The target was a response regulator transcription factor from a Solirubrobacterales bacterium, possibly just one domain of the full protein. Its binding site combined helical surface with neighbouring loops, and the binder was a nanobody.

Target sequence: MLPTVTETARIVVCEDDEPTLELLCDHLTADRFATFPAPTASDAMRLCVYNQPDLMLLDLGLPDAAGLDLLREIRNPDRTVNRIDPGLGVIIVSGRSTERDRVRGLAEGADDYVLKPFSYGELLARINSVLRRRRSSHPVVQVGEIEINDIEHTVKVSGRYLRLSMKEYALLKVLAAEPSRVFSKEELLREVWGYRSMGHTRTLEAHCSRLRRKLDPDNGRYVVNCWGVGYRLVGP

Starting nanobody: QLQLVESGGGLVQAGGSMRLSCAASGSILFHVMGWHRQAPGKQRELVAAIFLSETDYDDSVKGRFTISRDNTKNTVYLQMNSLKVEDTAVYYCARSDLGDGSKLYWGQGTQVTVSS

A model of the two together, with the target as the first chain:
């Protein structure tokens, strides 16, 4: 799931250097993440068990355990133990620079590896990339006869593949995330095109019209224009 | 399947010392490990617990007992000093999960007898 206005990603920042921890948490909070500071492996474990985070920034040099041992515990397939989501996103943040260290961290199951010193902009881009990949691991959304495979970026209706433009696909995904919910025109413009105003409603209307026809050329059943408000996706 | 095997118990004179060991068949690193004891006719009670670098002790043993661990050997220790007759009990090693502290995995126990 990409970070949106309606959904906040939950990030554990596992870092024992207090100034660094505070700085990262402040930046991430300002970018609308729910942030959870963890200066020790003990804190990180409690947060993972009790708070169900989406992603962890993991410094390997923790005072009470090796960070790679924590990663191995997170990736433990035996879910009878500490009940941590083994698919939790993990970005290793480390001052260790050897190719061997990076290869080992990724081999142990980290989603990415960031070397200190780093810019916040670089870290944020990597956070968003990992969070995007996690969303894509929930592969098929089905609404009536529509199947959306977010890994392959494919859409089928009644078993037949559709060719959608990039914006038509993005629009369908937004609507399909909450079937039958009425999305306002402003909300759709913001979510699909990043617009903050209603200056582009003709673009939205054209895309909804094309998407409606592509999904059901004969009857136009799936994309419903909710006059005066917006659009929704309904199954038949 | 987790197995916990205690050792090191036996007979000791009051004022003496004894060290208990608990070997686990799997990793203990991110689990709460503890020692419990059960005196004759009494309920089993927590004596000491350890999680990573954090320790906790029953008041009756503070300053006399020390829990420690060796994660590479998956072994937990209880160093018991200044032993008293009332420390006589069967001592059990236990593991609990951080997210479900009500579920405990037990060893078979080792007898500690402190003679006057």
């Amino acid at each position: 799931m990409l970070p949106t206005v309606t959904e906040t990603a939950r990030i554990v920042v596992c870092e024992d250097d207090e100034p660094t921890l505070e700085l990262l948490c402040d930046h991430l909070t300002a970018d609308r993440f729910a942030t959870f500071p963890a200066p020790t492996a003990s804190d990180a474990m409690r947060l993972c068990v009790y708070n169900q985070p989406d992603l962890m920034l993991l410094d390997l040099g923790l005072p009470d355990a090796a960070g790679l041992d924590l990663l191995r515990e997170i990736r433990n397939p035996d879910r009878t133990v500490n009940r941590i989501d083994p698919g939790l996103g993990v970005i290793i943040v480390s001052g260790r620079s050897t190719e061997r260290d990076r290869v080992r961290g990724l081999a142990e199951g980290a989603d990415d590896y960031v070397l200190k010193p780093f810019s916040y902009g670089e870290l944020l881009a990597r956070i968003n990339s990992v969070l995007r990949r996690r969303r894509s691991s929930h592969p098929v959304v089905q609404v009536g006869e529509i199947e959306i495979n977010d890994i392959e970026h494919t859409v089928k209706v009644s078993g037949r593949y559709l060719r959608l433009s990039m914006k038509e696909y993005a629009l369908l995904k937004v609507l399909a995330a909450e079937p039958s919910r009425v999305f306002s025109k402003e909300e759709l413009l913001r979510e699909v095109w990043g617009y903050r105003s209603m200056g582009h409603t003709r673009t939205l209307e054209a895309h909804c019209s094309r998407l409606r026809r592509k999904l059901d050329p004969d009857n136009g059943r799936y994309v419903v224009n909710c006059w005066g408000v917006g659009y929704r996706l309904v199954g038949p | 399947q987790l197995q916990l095997v205690e050792s090191g118990g036996g007979l000791v004179q009051a004022g003496g010392s004894m060290r208990l060991s608990c070997a686990a068949s799997g990793s203990i690193l991110f689990h709460v490990m503890g020692w419990h004891r059960q005196a004759p006719g009494k309920q089993r009670e927590l004596v000491a617990a350890i999680f990573l670098s954090e320790t906790d002790y029953d008041d009756s043993v503070k300053g006399r007992f020390t829990i420690s661990r060796d994660n590479t050997k998956n072994t937990v220790y209880l160093q018991m000093n200044s032993l008293k007759v009332e420390d006589t009990a069967v001592y059990y090693c236990a593991r609990s999960d951080l997210g479900d502290g009500s579920k405990l995995y037990w060893g078979q126990g080792t007898q500690v007898t402190v003679s006057s």

All structures and effects on binding described here came from a prediction model, and none was measured at the bench. Residues are numbered sequentially along each chain, without an antibody numbering scheme.

At the start, all three of the nanobody's binding loops, the CDRs, reached the target. In CDR1, Phe30 lay against target Met45, Ala65, Asp69, Leu70 and Glu73. In CDR2, Phe51, Leu52 and Glu54 gathered around target Ser42, while Leu98 of CDR3 rested on target Met45, Arg46 and Val49. Each design was made by mutating the current lead, the best nanobody up to that point, and compared with it.

The first design put threonine in place of Ser96 and glycine in place of Asp97, both in CDR3, and gave a predicted gain. Position 96 had no stable contact before or after. Asp97 had leaned on target Val81, whereas glycine only grazed Val81 and Asn82, and the binder's Arg95 gained a salt bridge to target Asp78. Removing the aspartate may have let the loop settle differently, though neither mutation was tested alone. Both were carried forward.

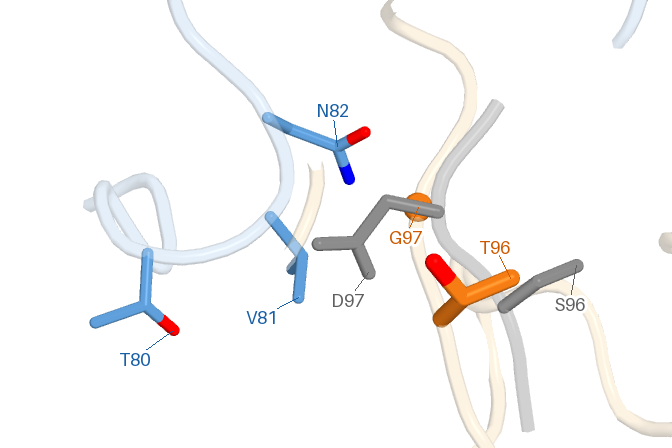
Threonine in place of Ser96 and glycine in place of Asp97 near target Thr80, Val81 and Asn82, with old side chains gray, new ones orange and target residues blue. Dashes in these pictures mark polar contacts in a single prediction; some don't hold up in repeat predictions, and the text doesn't count them.

Asparagine in place of Phe30, with isoleucine in place of Lys103 in CDR3, brought a large predicted loss. The model could no longer place the nanobody reliably. Lys103 had only brushed target Thr80 and Val81, so the likelier cause was trading a ring that touched five target residues for a small polar amide.

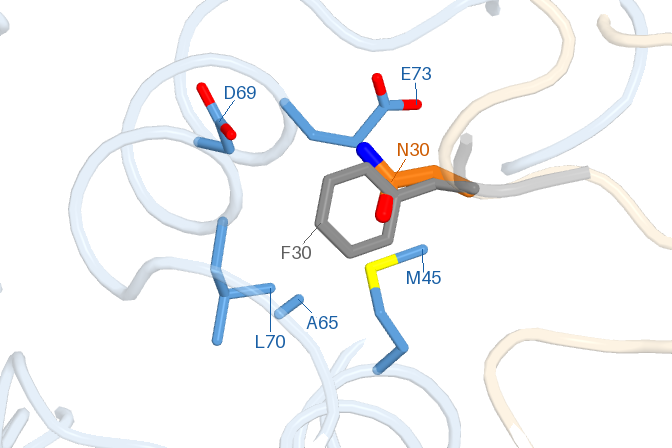
Asparagine in place of Phe30, overlaid on the earlier pose beside target Met45, Ala65, Asp69, Leu70 and Glu73.

Lysine in place of Ser53, in CDR2, was predicted to be helpful. The serine had hardly reached target Asp64; the lysine lay against it and hydrogen-bonded to the backbone of target Pro63. A long, positively charged side chain plausibly suited this acidic spot, and the design became the current lead.

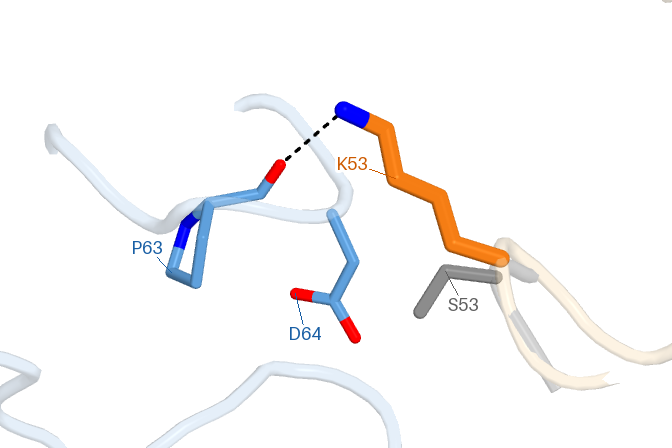
Lysine in place of Ser53 beside target Pro63 and Asp64.

A design with aspartate in place of Glu54 and serine in place of Arg95 came out far behind in the prediction. Glu54 had hydrogen-bonded to target Ser42 and formed a salt bridge with target Arg46, while Arg95 had paired with target Asp78. No dependable pose remained. Aspartate keeps the charge but is one carbon shorter, and serine cannot form a salt bridge, so either mutation may have contributed.

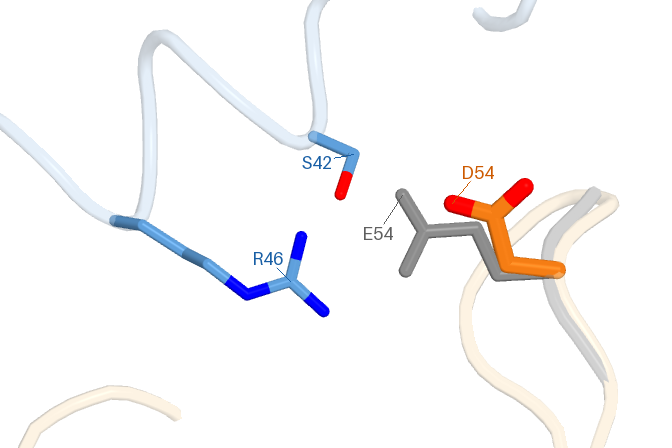
Aspartate in place of Glu54, overlaid on the earlier pose beside target Ser42 and Arg46.

With asparagine in place of Phe51, the nanobody was much less likely to bind, by the model. The CDR2 ring had covered target Ser42 and Met45, and this single mutation left the binder's position uncertain. The methionine probably needed a broad nonpolar partner, which asparagine could not supply.

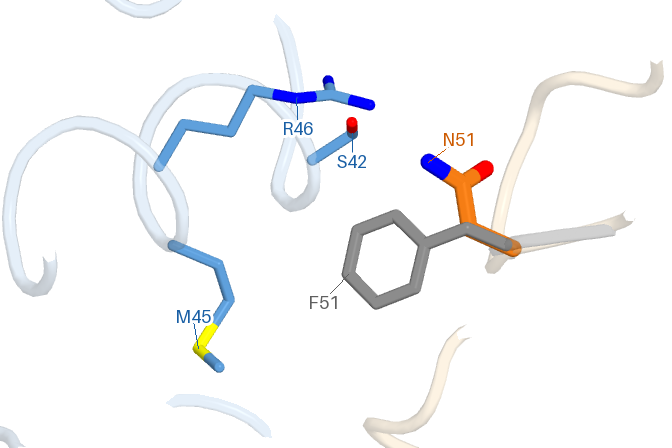
Asparagine in place of Phe51, overlaid on the earlier pose beside target Ser42, Met45 and Arg46.

Leucine in place of Phe30 together with phenylalanine in place of Glu54 was predicted to be very harmful, and no trustworthy complex emerged. Leucine is nonpolar but lacks the flat face that had spread over target Met45 and Leu70, and phenylalanine cannot make the glutamate's polar bonds to target Ser42 and Arg46. The two effects could not be separated.

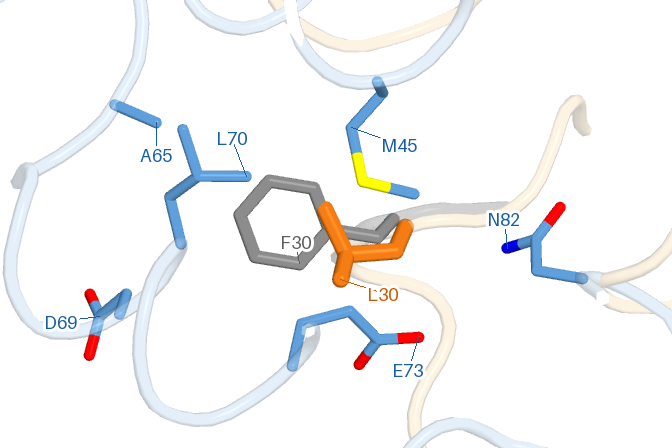
Leucine in place of Phe30, overlaid on the earlier pose among target Met45, Ala65, Asp69, Leu70, Glu73 and Asn82.

In CDR3, threonine in place of Leu98 and histidine in place of Tyr105 produced a large predicted loss, with no settled pose. Leu98 had pressed its side chain against target Met45, Arg46 and Val49 while its backbone hydrogen-bonded to target Tyr50 and Asn82. Tyr105 had merely skimmed target Thr80 and Val81, so suspicion fell mainly on the shorter, more polar residue at 98.

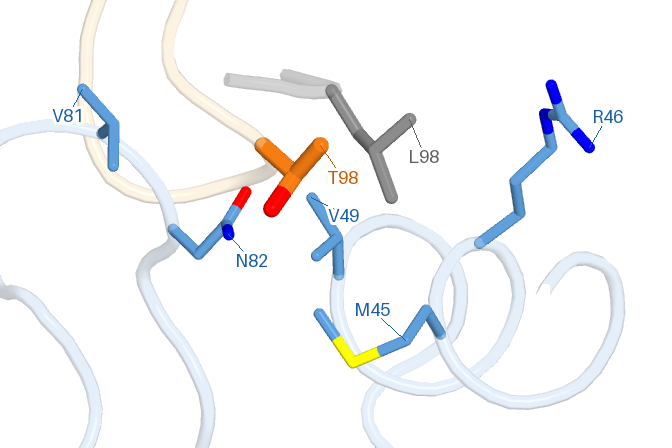
Threonine in place of Leu98, overlaid on the earlier pose near target Met45, Arg46, Val49, Val81 and Asn82.

Asparagine in place of Phe30, now with methionine in place of His31, fell far behind in the prediction. The nanobody adopted a different pose in which neither new CDR1 residue kept a contact. His31 had only lightly touched target Asp78 and Val81, which again suggested that the missing ring mattered most.

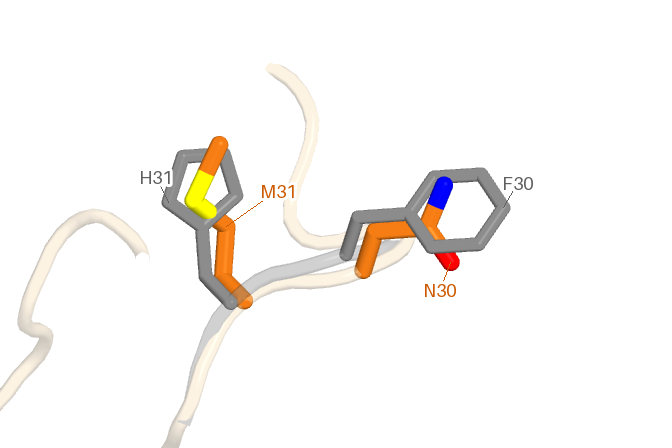
Asparagine in place of Phe30 and methionine in place of His31, with the old binder overlaid on the new pose and no target residue near enough to draw.

Tyrosine in place of Asp100, in CDR3, was predicted to be harmful. The aspartate had held no lasting contact, and the tyrosine scarcely reached target Tyr50. Meanwhile the binder's Ser102 lost its packing against target Val81, so the bulky ring may have disturbed the loop for little return.

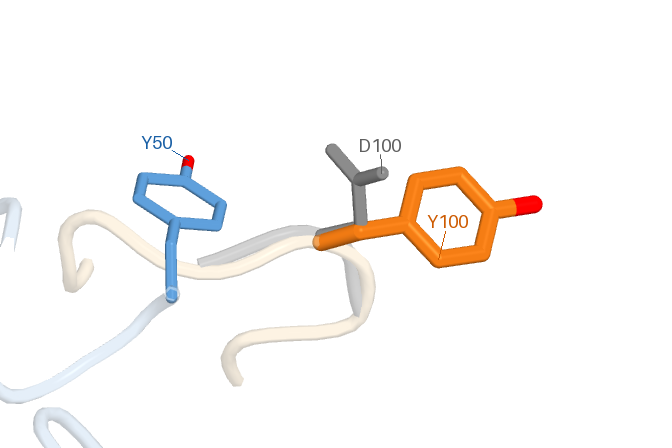
Tyrosine in place of Asp100 near target Tyr50.

Histidine in place of Lys53 and isoleucine in place of Gly97 made binding much less likely, by the model, which found no convincing arrangement. Histidine may have fallen short of target Pro63 and Asp64, or the branched isoleucine may have crowded CDR3 where glycine had passed close to target Val81 and Asn82.

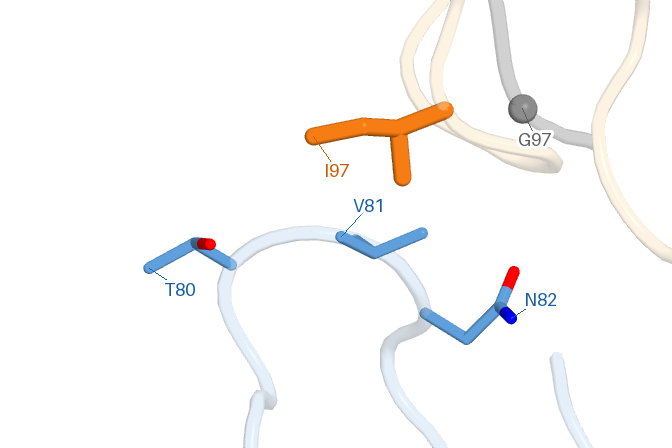
Isoleucine in place of Gly97 near target Thr80, Val81 and Asn82.

Tyrosine in place of Phe51, combined with serine in place of Thr96, gave a large predicted loss and left the pose unresolved. One mutation added a hydroxyl to the ring lying on target Ser42 and Met45. The other removed a methyl group from a residue that by now just grazed target Val81. This pair alone could not show how the cost was shared.

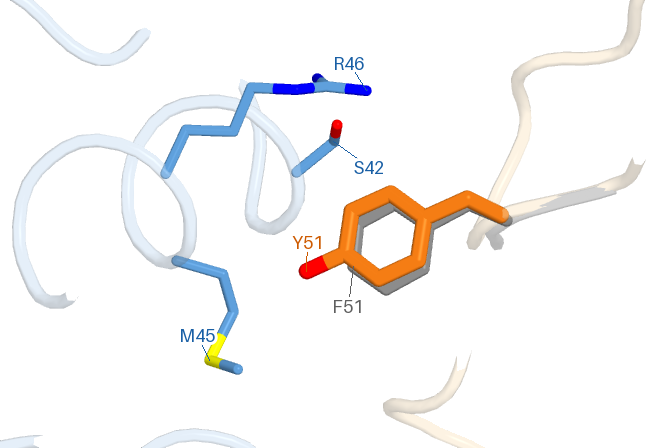
Tyrosine in place of Phe51, overlaid on the earlier pose beside target Ser42, Met45 and Arg46.

Asparagine in place of Ser102, in CDR3, came out behind in the prediction. The serine had nestled against target Val81 and hydrogen-bonded to its backbone, but the asparagine made no consistent contact. The larger amide apparently could not fit where the small hydroxyl had.

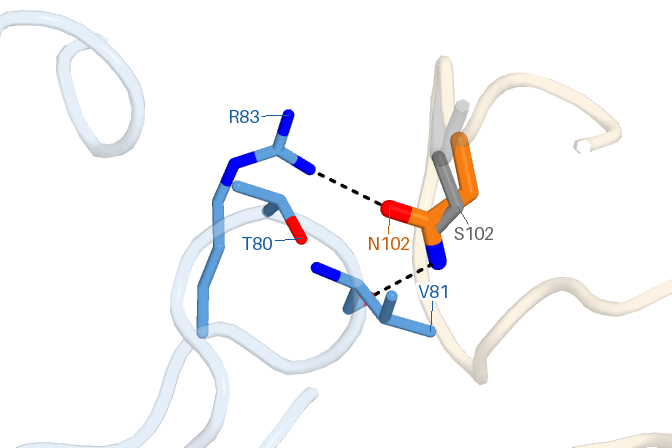
Asparagine in place of Ser102 near target Thr80, Val81 and Arg83, with the old binder overlaid on the new pose.

Tyrosine in place of Phe51, this time alone, was a predicted loss. The ring kept target Ser42 but lost Met45, and the binder's Ser102 no longer rested on target Val81. As with asparagine, added polarity seemed unwelcome here. The loss was smaller than when serine at 96 came too, suggesting that Thr96 helped, perhaps by shaping CDR3.

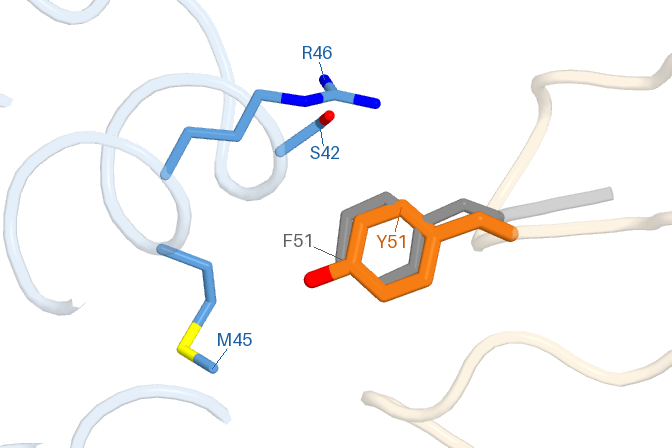
Tyrosine in place of Phe51 beside target Ser42, Met45 and Arg46.

Tyrosine in place of Arg95, at the base of CDR3, came out ahead in the prediction. The salt bridge to target Asp78 gave way to packing against target Val81. The binder's Ser102 lost its own packing there, while its Asp100 gained backbone and side-chain hydrogen bonds to target Tyr50. The salt bridge was thus replaceable, and a ring against the nonpolar valine may have seated the loop better. This design became the current lead.

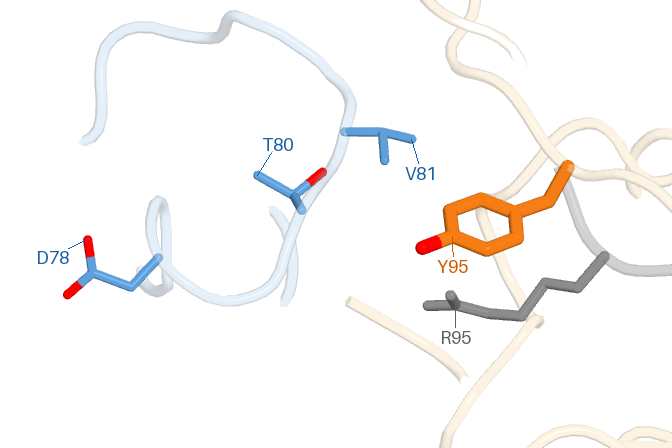
Tyrosine in place of Arg95 near target Asp78, Thr80 and Val81.

Isoleucine in place of Val32 in CDR1 and alanine in place of Gly99 in CDR3 made the nanobody more likely to bind, by the model. Their own contacts did not explain it: position 32 still had no stable partner, and position 99 still only brushed target Val49 and Tyr50. Elsewhere in the binder, His31 gained packing and a hydrogen bond with target Asp78, Tyr105 bonded to the backbone of target Thr80, and Phe30 lost a backbone hydrogen bond to target Asn82. The benefit was probably indirect, through loop shape, and both mutations were kept.

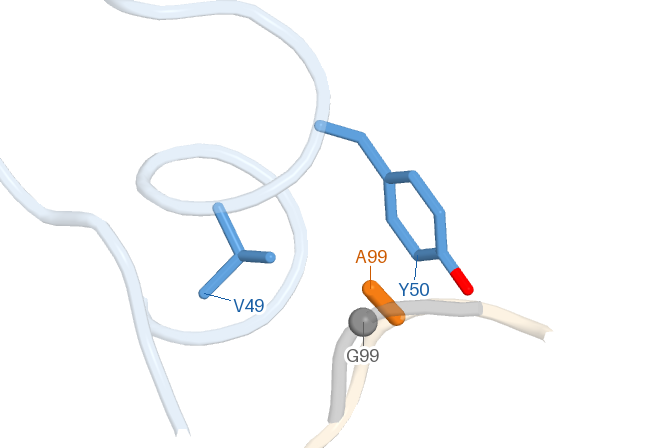
Alanine in place of Gly99 near target Val49 and Tyr50.

Threonine in place of Gly97 was predicted to be harmful. It lay against target Val81 and bonded to its backbone, the binder's Ala99 reached target Asn82 and Arg83, and Phe30 recovered its bond to Asn82. In CDR1, however, Phe30 lost target Ala65 and His31 lost its hold on target Asp78. As suspected for isoleucine, a branched side chain here may have displaced the binder, outweighing the new contacts.

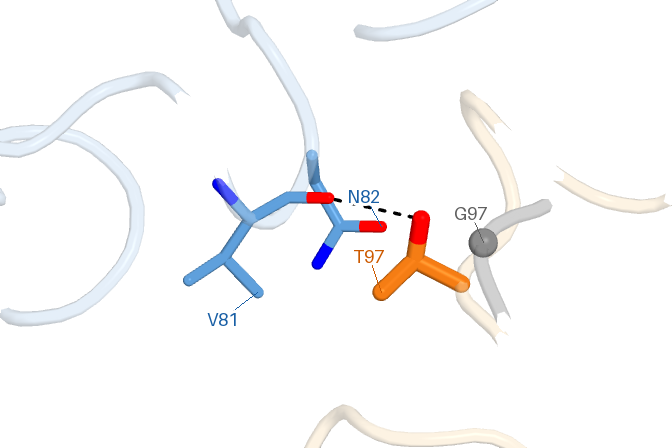
Threonine in place of Gly97 beside target Val81 and Asn82.

Glutamine in place of Glu54 led to a predicted loss. It hydrogen-bonded to target Ser42 and Arg46, but the salt bridge to the arginine was gone. Because the two side chains are nearly the same size, the negative charge was probably what mattered.

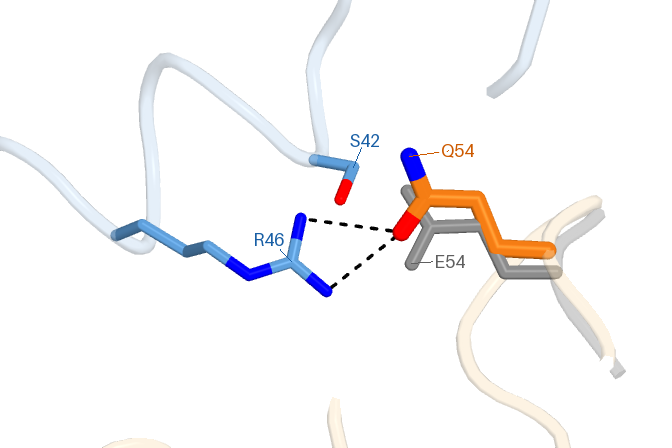
Glutamine in place of Glu54 beside target Ser42 and Arg46.

The best design overall carried Ile32, Lys53, Tyr95, Thr96, Gly97 and Ala99. It stood far ahead of the starting nanobody in the prediction, with a confidently modelled interface.

Final nanobody: QLQLVESGGGLVQAGGSMRLSCAASGSILFHIMGWHRQAPGKQRELVAAIFLKETDYDDSVKGRFTISRDNTKNTVYLQMNSLKVEDTAVYYCAYTGLADGSKLYWGQGTQVTVSS

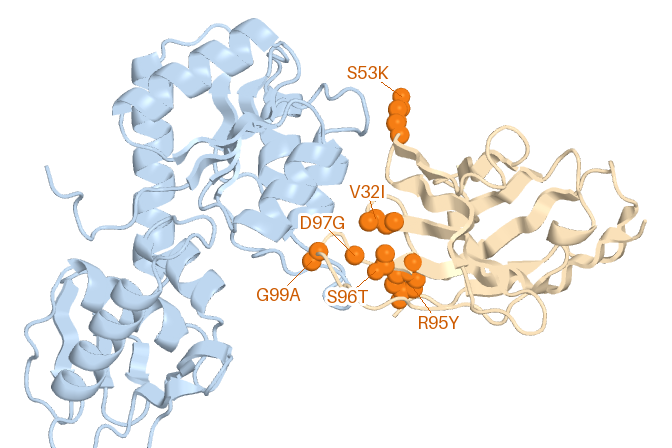
The whole final complex, with the target pale blue, the binder pale orange and the side chains that differ from the start as orange spheres.

For this target, the predictions favored a nonpolar core of binder Phe30, Phe51 and Leu98 around target Met45, although only Phe51 was tested alone. Beside that core they favored complementary charges, with Glu54 facing target Arg46 and Lys53 next to target Asp64. Along the target loop from Asp78 to Asn82, they preferred a binder with an aromatic Tyr95 on Val81, a small serine at 102 and glycine at 97, with hydrogen bonds from His31 and Tyr105. They disfavored smaller or more polar residues in the core, removal of the charge at 54, and added bulk at 97, 100 or 102, even where that bulk made new contacts.